# Mutational analysis of a minibinder against a ParB-like partitioning protein

A lone histidine marked the middle of the binding site on the target, a ParB-like dsDNA partitioning protein. To one side lay a helical stretch rich in lysine and arginine, to the other a run of glutamates, with hydrophobic side chains threaded through both. The binder was a 64-residue minibinder made of two helices joined by a loop.

Target sequence: MDDSELDKTISHHPAGTKRRHPNIPTLEEIAEKRRVAANQKQIVLARQANALKLYKVFSRRLEVFREHEELLDELELTVRQINDAEERINDSEPNG

Starting binder sequence: MIERLKRSIKMHEDFAEYLIAEIRESKADPNGDPDNIKMMESILKETREQIEFLKEFLKFFEAQ

All structures, and every gain, loss or neutral effect described here, were computed rather than measured. Each candidate carried several binder mutations and was compared with the parent sequence, the best design up to that point. Its mutations were carried forward only if it outperformed that parent.

## 1. I43Q+Q50K

I43Q+Q50K seemed to hurt predicted binding. In the binder's second helix, I43 had rested against target R61, and glutamine kept that contact while adding a hydrogen bond. Binder Q50 had only grazed target H68, whereas lysine brought a positive charge close to R61. Repulsion may have outweighed the new bond.

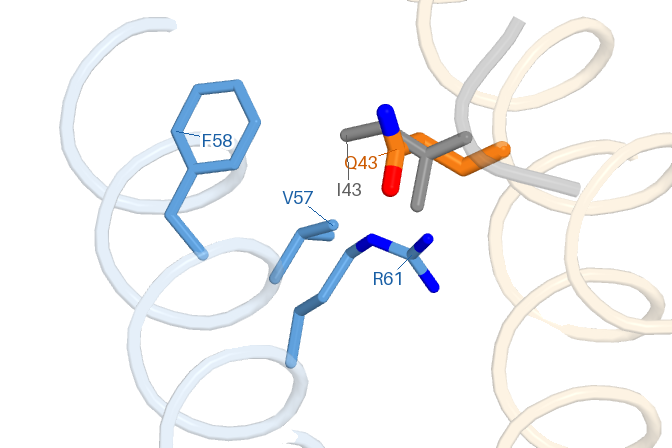
Binder mutation I43Q beside target V57, F58 and R61, with the old side chain in gray, the new one in orange and target residues in blue. Dashes in these pictures mark polar contacts in a single prediction; the description keeps to bonds found in a majority of the models.

## 2. F15L+E22Q+G32Y+E46S

Predicted affinity after F15L+E22Q+G32Y+E46S was reduced. In the first helix, F15 had covered target R60, R61 and V64, but leucine no longer reached R60. Neutralizing binder E22 and E46 removed their salt bridges to target K53 and R61, respectively. The tyrosine in the loop leaned on target N50 and K53, yet neighbouring contacts with target A46 and N50 disappeared.

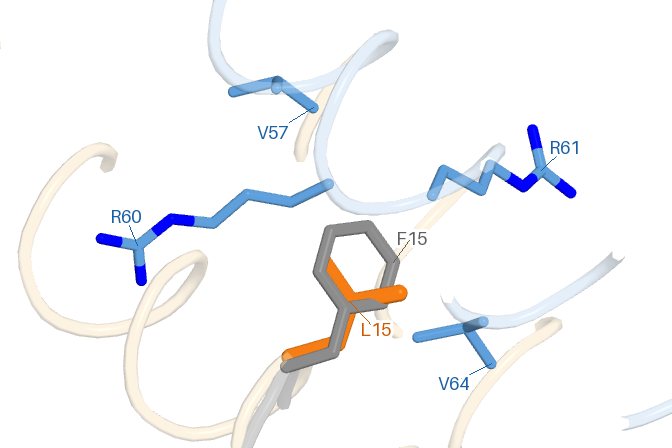
Binder mutation F15L with target V57, R60, R61 and V64.

## 3. F15D+F60L

F15D+F60L amounted to a loss for binding in the model. Aspartate formed a salt bridge with target R60 but gave up the phenylalanine's packing. Binder position 60 had no stable contact before or after, pointing to position 15 as the likelier cause. A broad ring can cover both valine and the aliphatic stems of arginines, which a short carboxylate cannot do.

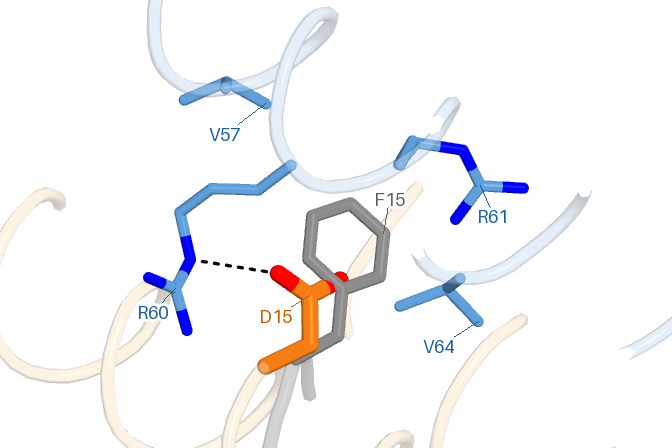
Binder mutation F15D with target V57, R60, R61 and V64.

## 4. N36V+F57V

N36V+F57V was predicted to improve binding and became the parent sequence. At the start of the second helix, valine gave up the asparagine's hydrogen bond to the backbone of target N50 but stayed against target L54, plausibly a better match for that nonpolar side chain. Binder V57 still reached target L75. Elsewhere, binder D33 gained a backbone hydrogen bond to target N50 and binder H12 met target H68, although binder R7 lost its salt bridge to target E67.

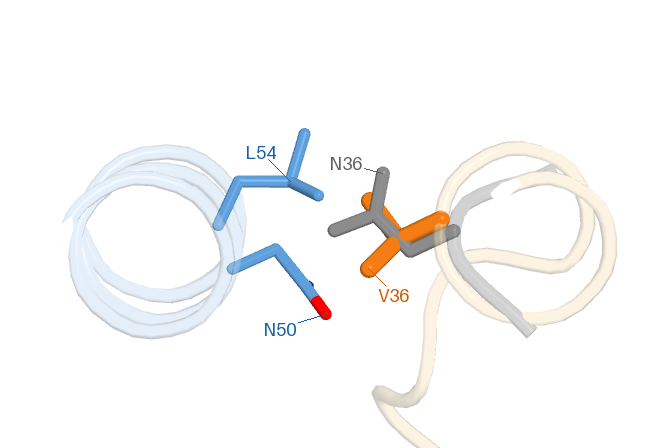
Binder mutation N36V with target N50 and L54.

## 5. L5V+M40F+E46Q+F53D

L5V+M40F+E46Q+F53D seemed not to matter for predicted binding, and the parent was retained. Phenylalanine at position 40 added target L54 to the methionine's contacts with target K53 and V57. Against this, binder V5 hardly reached target L71, binder D53 left the interface, and binder Q46 held target R61 by a hydrogen bond instead of a salt bridge. Binder D29 replaced E22 and E25 as the partner of target K53. Gains and losses may have cancelled.

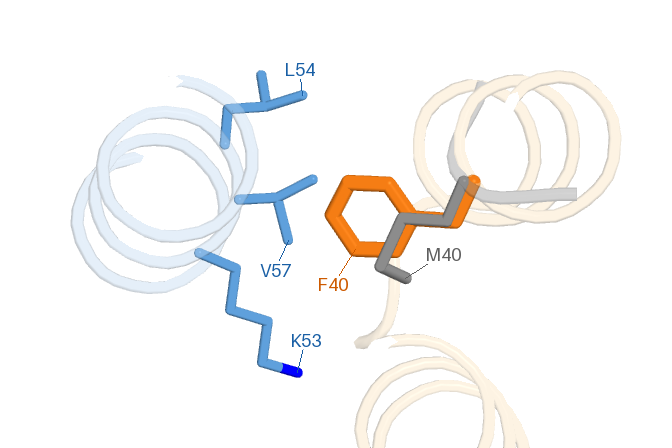
Binder mutation M40F with target K53, L54 and V57.

## 6. M11Y+R24A+S26D+V57A

Computed affinity fell after M11Y+R24A+S26D+V57A. Tyrosine kept the methionine's contacts with target V64 and E67 but not E63, while alanine at position 57 no longer reached target L75. Binder D26 turned a hydrogen bond with target K53 into a salt bridge, and position 24 remained off the interface. Lost packing, together with a broken salt bridge between binder R4 and target E70, may explain the decline.

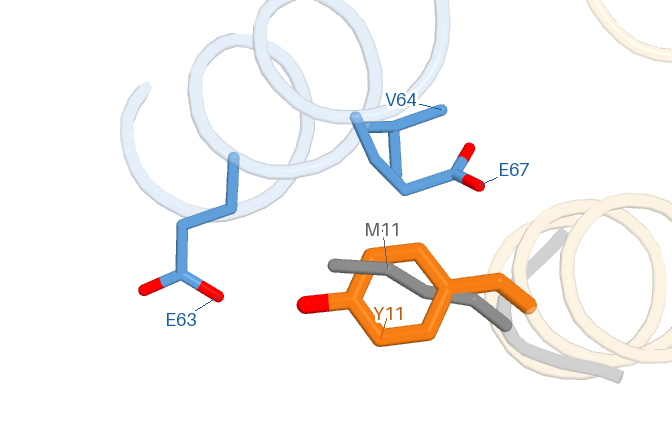
Binder mutation M11Y with target E63, V64 and E67.

## 7. V36E+M40Y

V36E+M40Y represented a large loss for modelled binding. Glutamate paired with target K53, but binder E22 lost its own salt bridge there, and the new charge lay against nonpolar target L54. Tyrosine shifted from target K53 to L54 while keeping target V57. Since phenylalanine had been tolerated at position 40 in candidate 5, the added polar groups were plausible culprits.

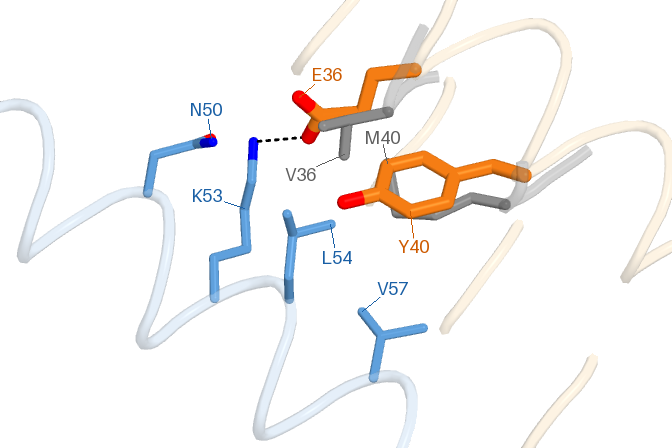
Binder mutations M40Y and V36E with target N50, K53, L54 and V57.

## 8. E25M+F61T

E25M+F61T was a probable impairment according to the prediction. Methionine could not maintain the salt bridge from binder position 25 to target K53. Near the binder's C-terminus, the small threonine lost the phenylalanine's packing against target L75 and T78. Each mutation removed an interaction at a different end of the site, and their costs could not be separated.

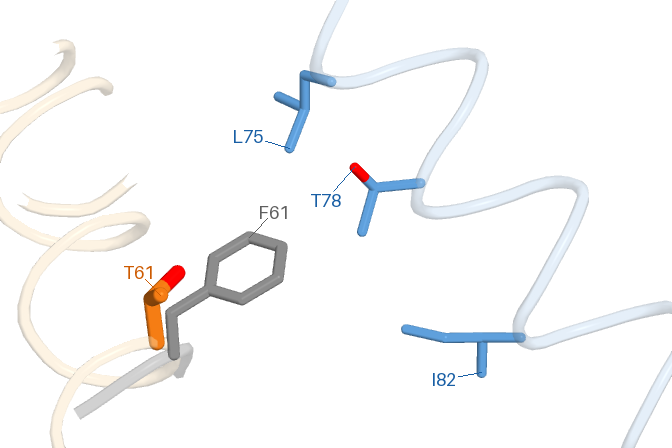
Binder mutation F61T with target L75, T78 and I82.

## 9. D14N+E25Y+N31Q+I43D

D14N+E25Y+N31Q+I43D appeared to hurt predicted binding severely. Binder Q31 preserved the loop's contacts with target A46 and N50, and position 14 lost only a marginal contact with target R60. Tyrosine, however, abandoned the salt bridge to target K53, and aspartate lost the isoleucine's packing on target F58 and R61. Placing a charge at that hydrophobic position was probably costly, even with an arginine nearby.

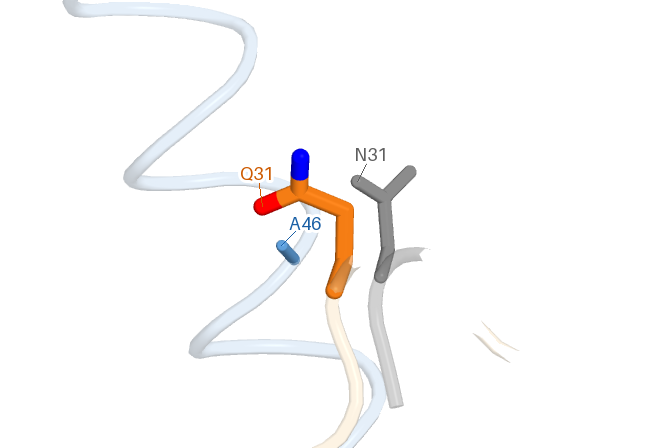
Binder mutation N31Q with target A46.

## 10. R4L+E22R+E25D+S26P

Predicted affinity dropped sharply after R4L+E22R+E25D+S26P. Binder R4 had formed salt bridges with target E67, E70 and E74, whereas leucine merely touched E74. Positions 22, 25 and 26 all released target K53, and loop contacts weakened, perhaps because proline disturbed the end of the first helix. Charge pairing was thus lost on both the acidic and basic sides.

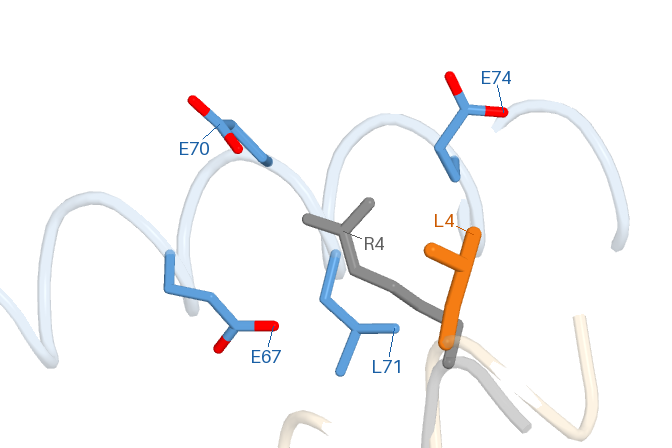
Binder mutation R4L with target E67, E70, L71 and E74.

## 11. D33S+M39I

D33S+M39I was a non-event for computed binding, and the parent stayed in place. Serine retained the packing and backbone hydrogen bond with target N50, suggesting that this loop position did not need a charge. Isoleucine covered target L54 and F58 as methionine had.

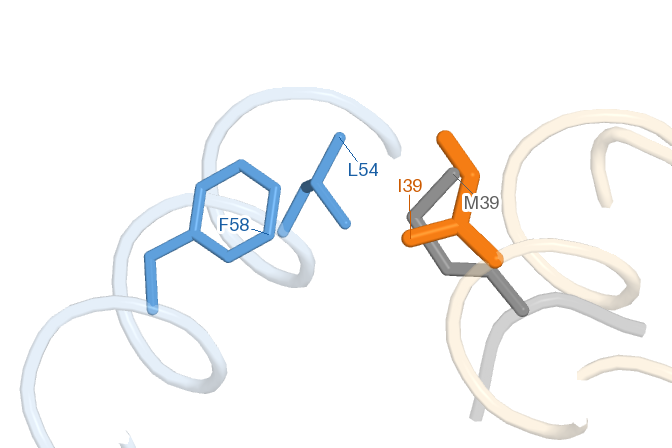
Binder mutation M39I with target L54 and F58.

## 12. D33M+V36A+E46D+F61Q

D33M+V36A+E46D+F61Q was predicted to impair binding. Methionine still touched target N50 but lost the backbone hydrogen bond. Alanine stayed on target L54, and aspartate kept the salt bridge to target R61. Glutamine left target L75 and only brushed T78, which, as in candidate 8, suggested that the ring at binder position 61 was useful.

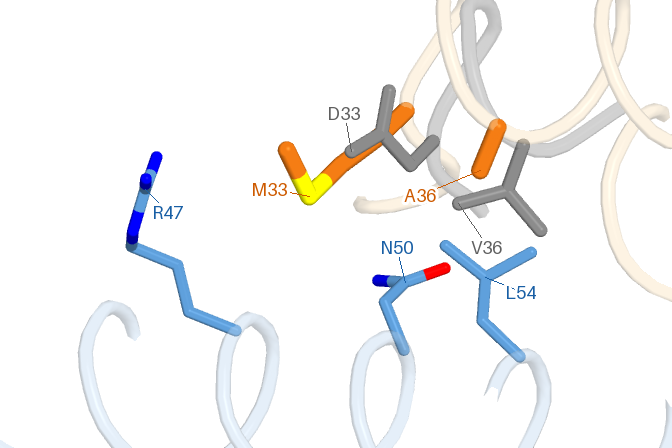
Binder mutations D33M and V36A with target R47, N50 and L54.

## 13. Y18F+F60I

Y18F+F60I seemed to make no difference to predicted binding and was not adopted. Phenylalanine lay against target V57 and R60 just as tyrosine had, so the hydroxyl appeared dispensable. Isoleucine at binder position 60 lost only a glancing contact with target I82.

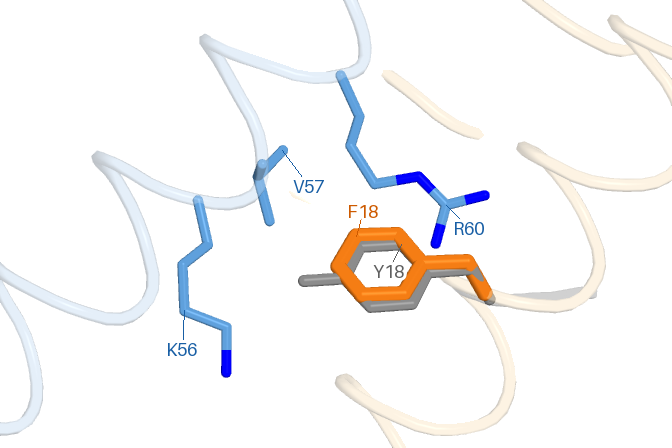
Binder mutation Y18F with target K56, V57 and R60.

## 14. M11I+M39I+F53W+F60W

Predicted affinity improved after M11I+M39I+F53W+F60W, which became the parent sequence. Where the phenylalanines had only skimmed the surface, binder W53 packed against target L72 and L75, and binder W60 against target I82. Binder I11 kept target V64 and E67 but released E63, and I39 preserved the methionine's contacts. Binder S8 gained a hydrogen bond to target E67, while binder R4 lost target E70. The greater reach of the indole rings offered a plausible explanation, although neither was tested alone.

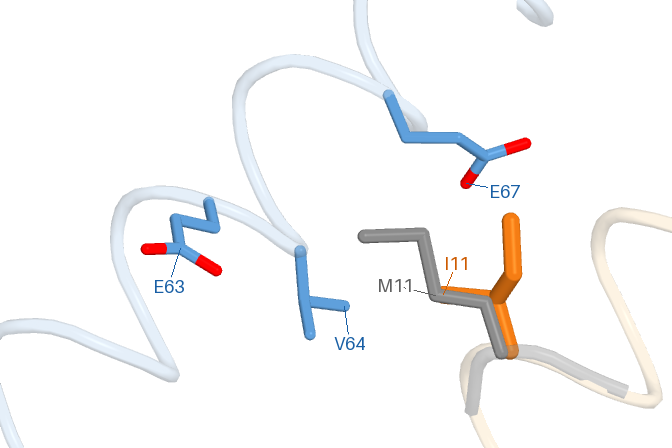
Binder mutation M11I with target E63, V64 and E67.

## 15. Y18F+V36D+I39L+W53F

Y18F+V36D+I39L+W53F was a setback for modelled binding. Binder F18 added target K56 to the tyrosine's contacts, and this mutation had already been tolerated in candidate 13. More probably, the cost arose from placing aspartate against target L54, from leucine losing that same residue, or from binder F53 keeping target L72 but not L75.

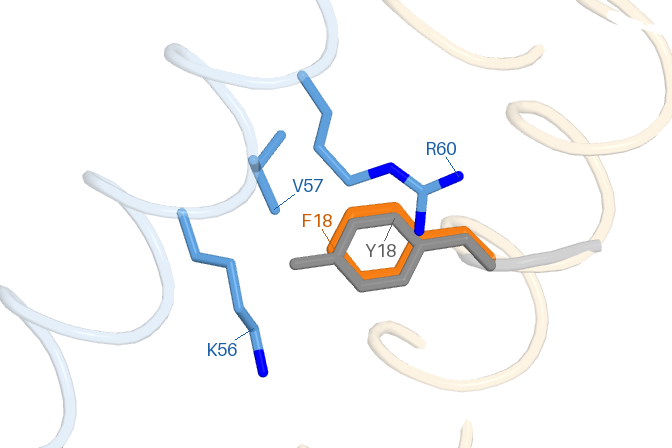
Binder mutation Y18F with target K56, V57 and R60.

## 16. I39W+Q50Y

I39W+Q50Y emerged from the prediction as a probable impairment. Tryptophan still packed against target L54 and F58, and tyrosine added a hydrogen bond to the glutamine's contact with target H68. The contacts did not explain the decline, though the larger rings may have been harder to accommodate.

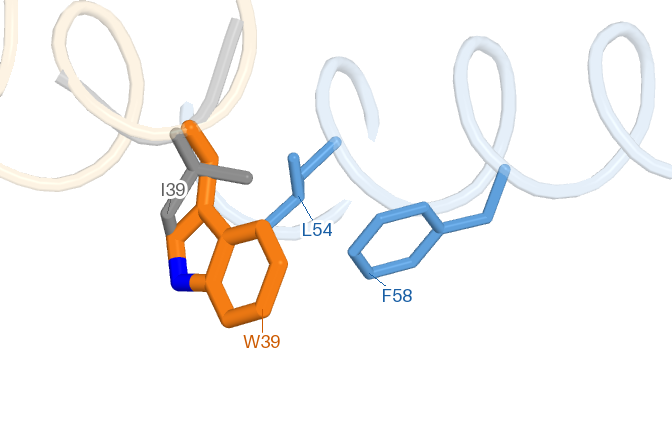
Binder mutation I39W with target L54 and F58.

## 17. E22A+E25D+I43L+W53Y

E22A+E25D+I43L+W53Y seemed to weaken predicted binding. Neither alanine nor the shorter aspartate held target K53, although binder D29 formed a salt bridge in their place. Leucine kept target F58 but lost R61, and tyrosine failed to maintain the tryptophan's packing on target L72 and L75. Binder R4 and S8 also lost their bonds to target E67, so the cost may have been widely spread.

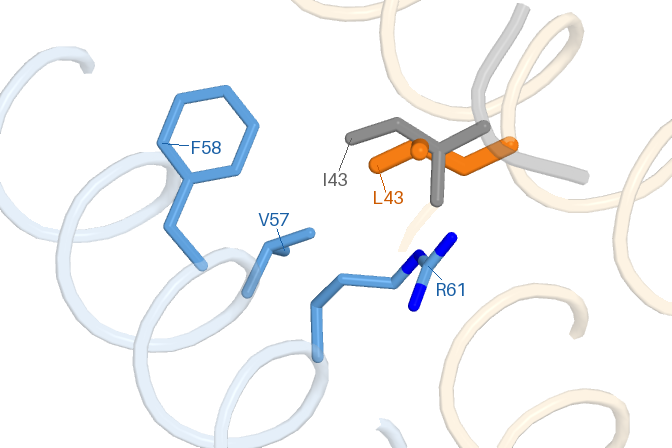
Binder mutation I43L with target V57, F58 and R61.

## 18. E22N+I39L+I43F+E46I

Computed affinity was lower after E22N+I39L+I43F+E46I. Asparagine reduced the salt bridge with target K53 to a hydrogen bond, and isoleucine abolished the one with target R61. Leucine at position 39 again lost target L54. Binder F43 added target V57 to its contacts with target F58 and R61, but this apparently did not compensate.

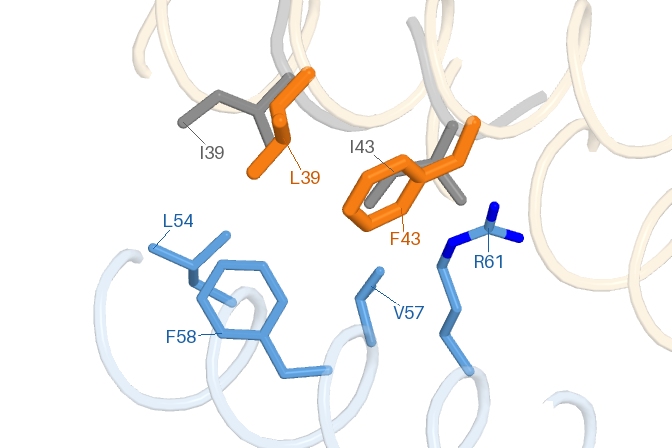
Binder mutations I43F and I39L with target L54, V57, F58 and R61.

## What the predictions favored

The best design was candidate 14, which carried M11I+N36V+M39I+F53W+F57V+F60W relative to the start. It was predicted to bind far better than the starting design, with a confidently modelled interface.

Final binder sequence: MIERLKRSIKIHEDFAEYLIAEIRESKADPNGDPDVIKIMESILKETREQIEWLKEVLKWFEAQ

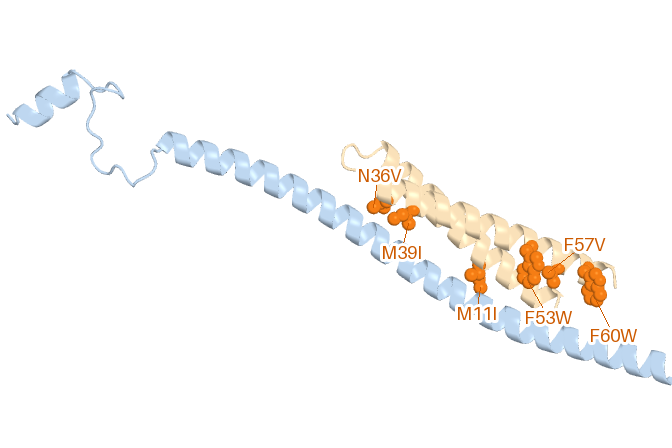
The final complex, with the target in pale blue, the binder in pale orange and side chains that differ from the start as orange spheres.

Because mutations were always combined, the preferences at individual positions remained inferences. The predictions favored hydrophobic coverage along the whole site. Binder V36, I39, M40 and I43 covered target L54, V57 and F58, while aromatic rings at binder positions 15 and 18 lay across target V57, R60, R61 and V64. Further along, large aromatics at binder positions 53, 60 and 61, with valine at 57, covered target L72, L75, T78 and I82.

Around this packing, the predictions favored long, complementary charges: arginine at binder position 4 for target E67 and E74, glutamates at 22 and 25 for target K53, and an acidic residue at 46 for target R61. In the loop, they favored keeping the backbone hydrogen bonds to target N50.

They disfavored acidic side chains at binder packing positions 15, 36 and 43, a positive charge beside target R61, and small or polar replacements for binder F61. Added bulk at binder positions 39, 43 and 50 brought no predicted benefit, and a new salt bridge or hydrogen bond was generally a poor exchange for existing nonpolar packing.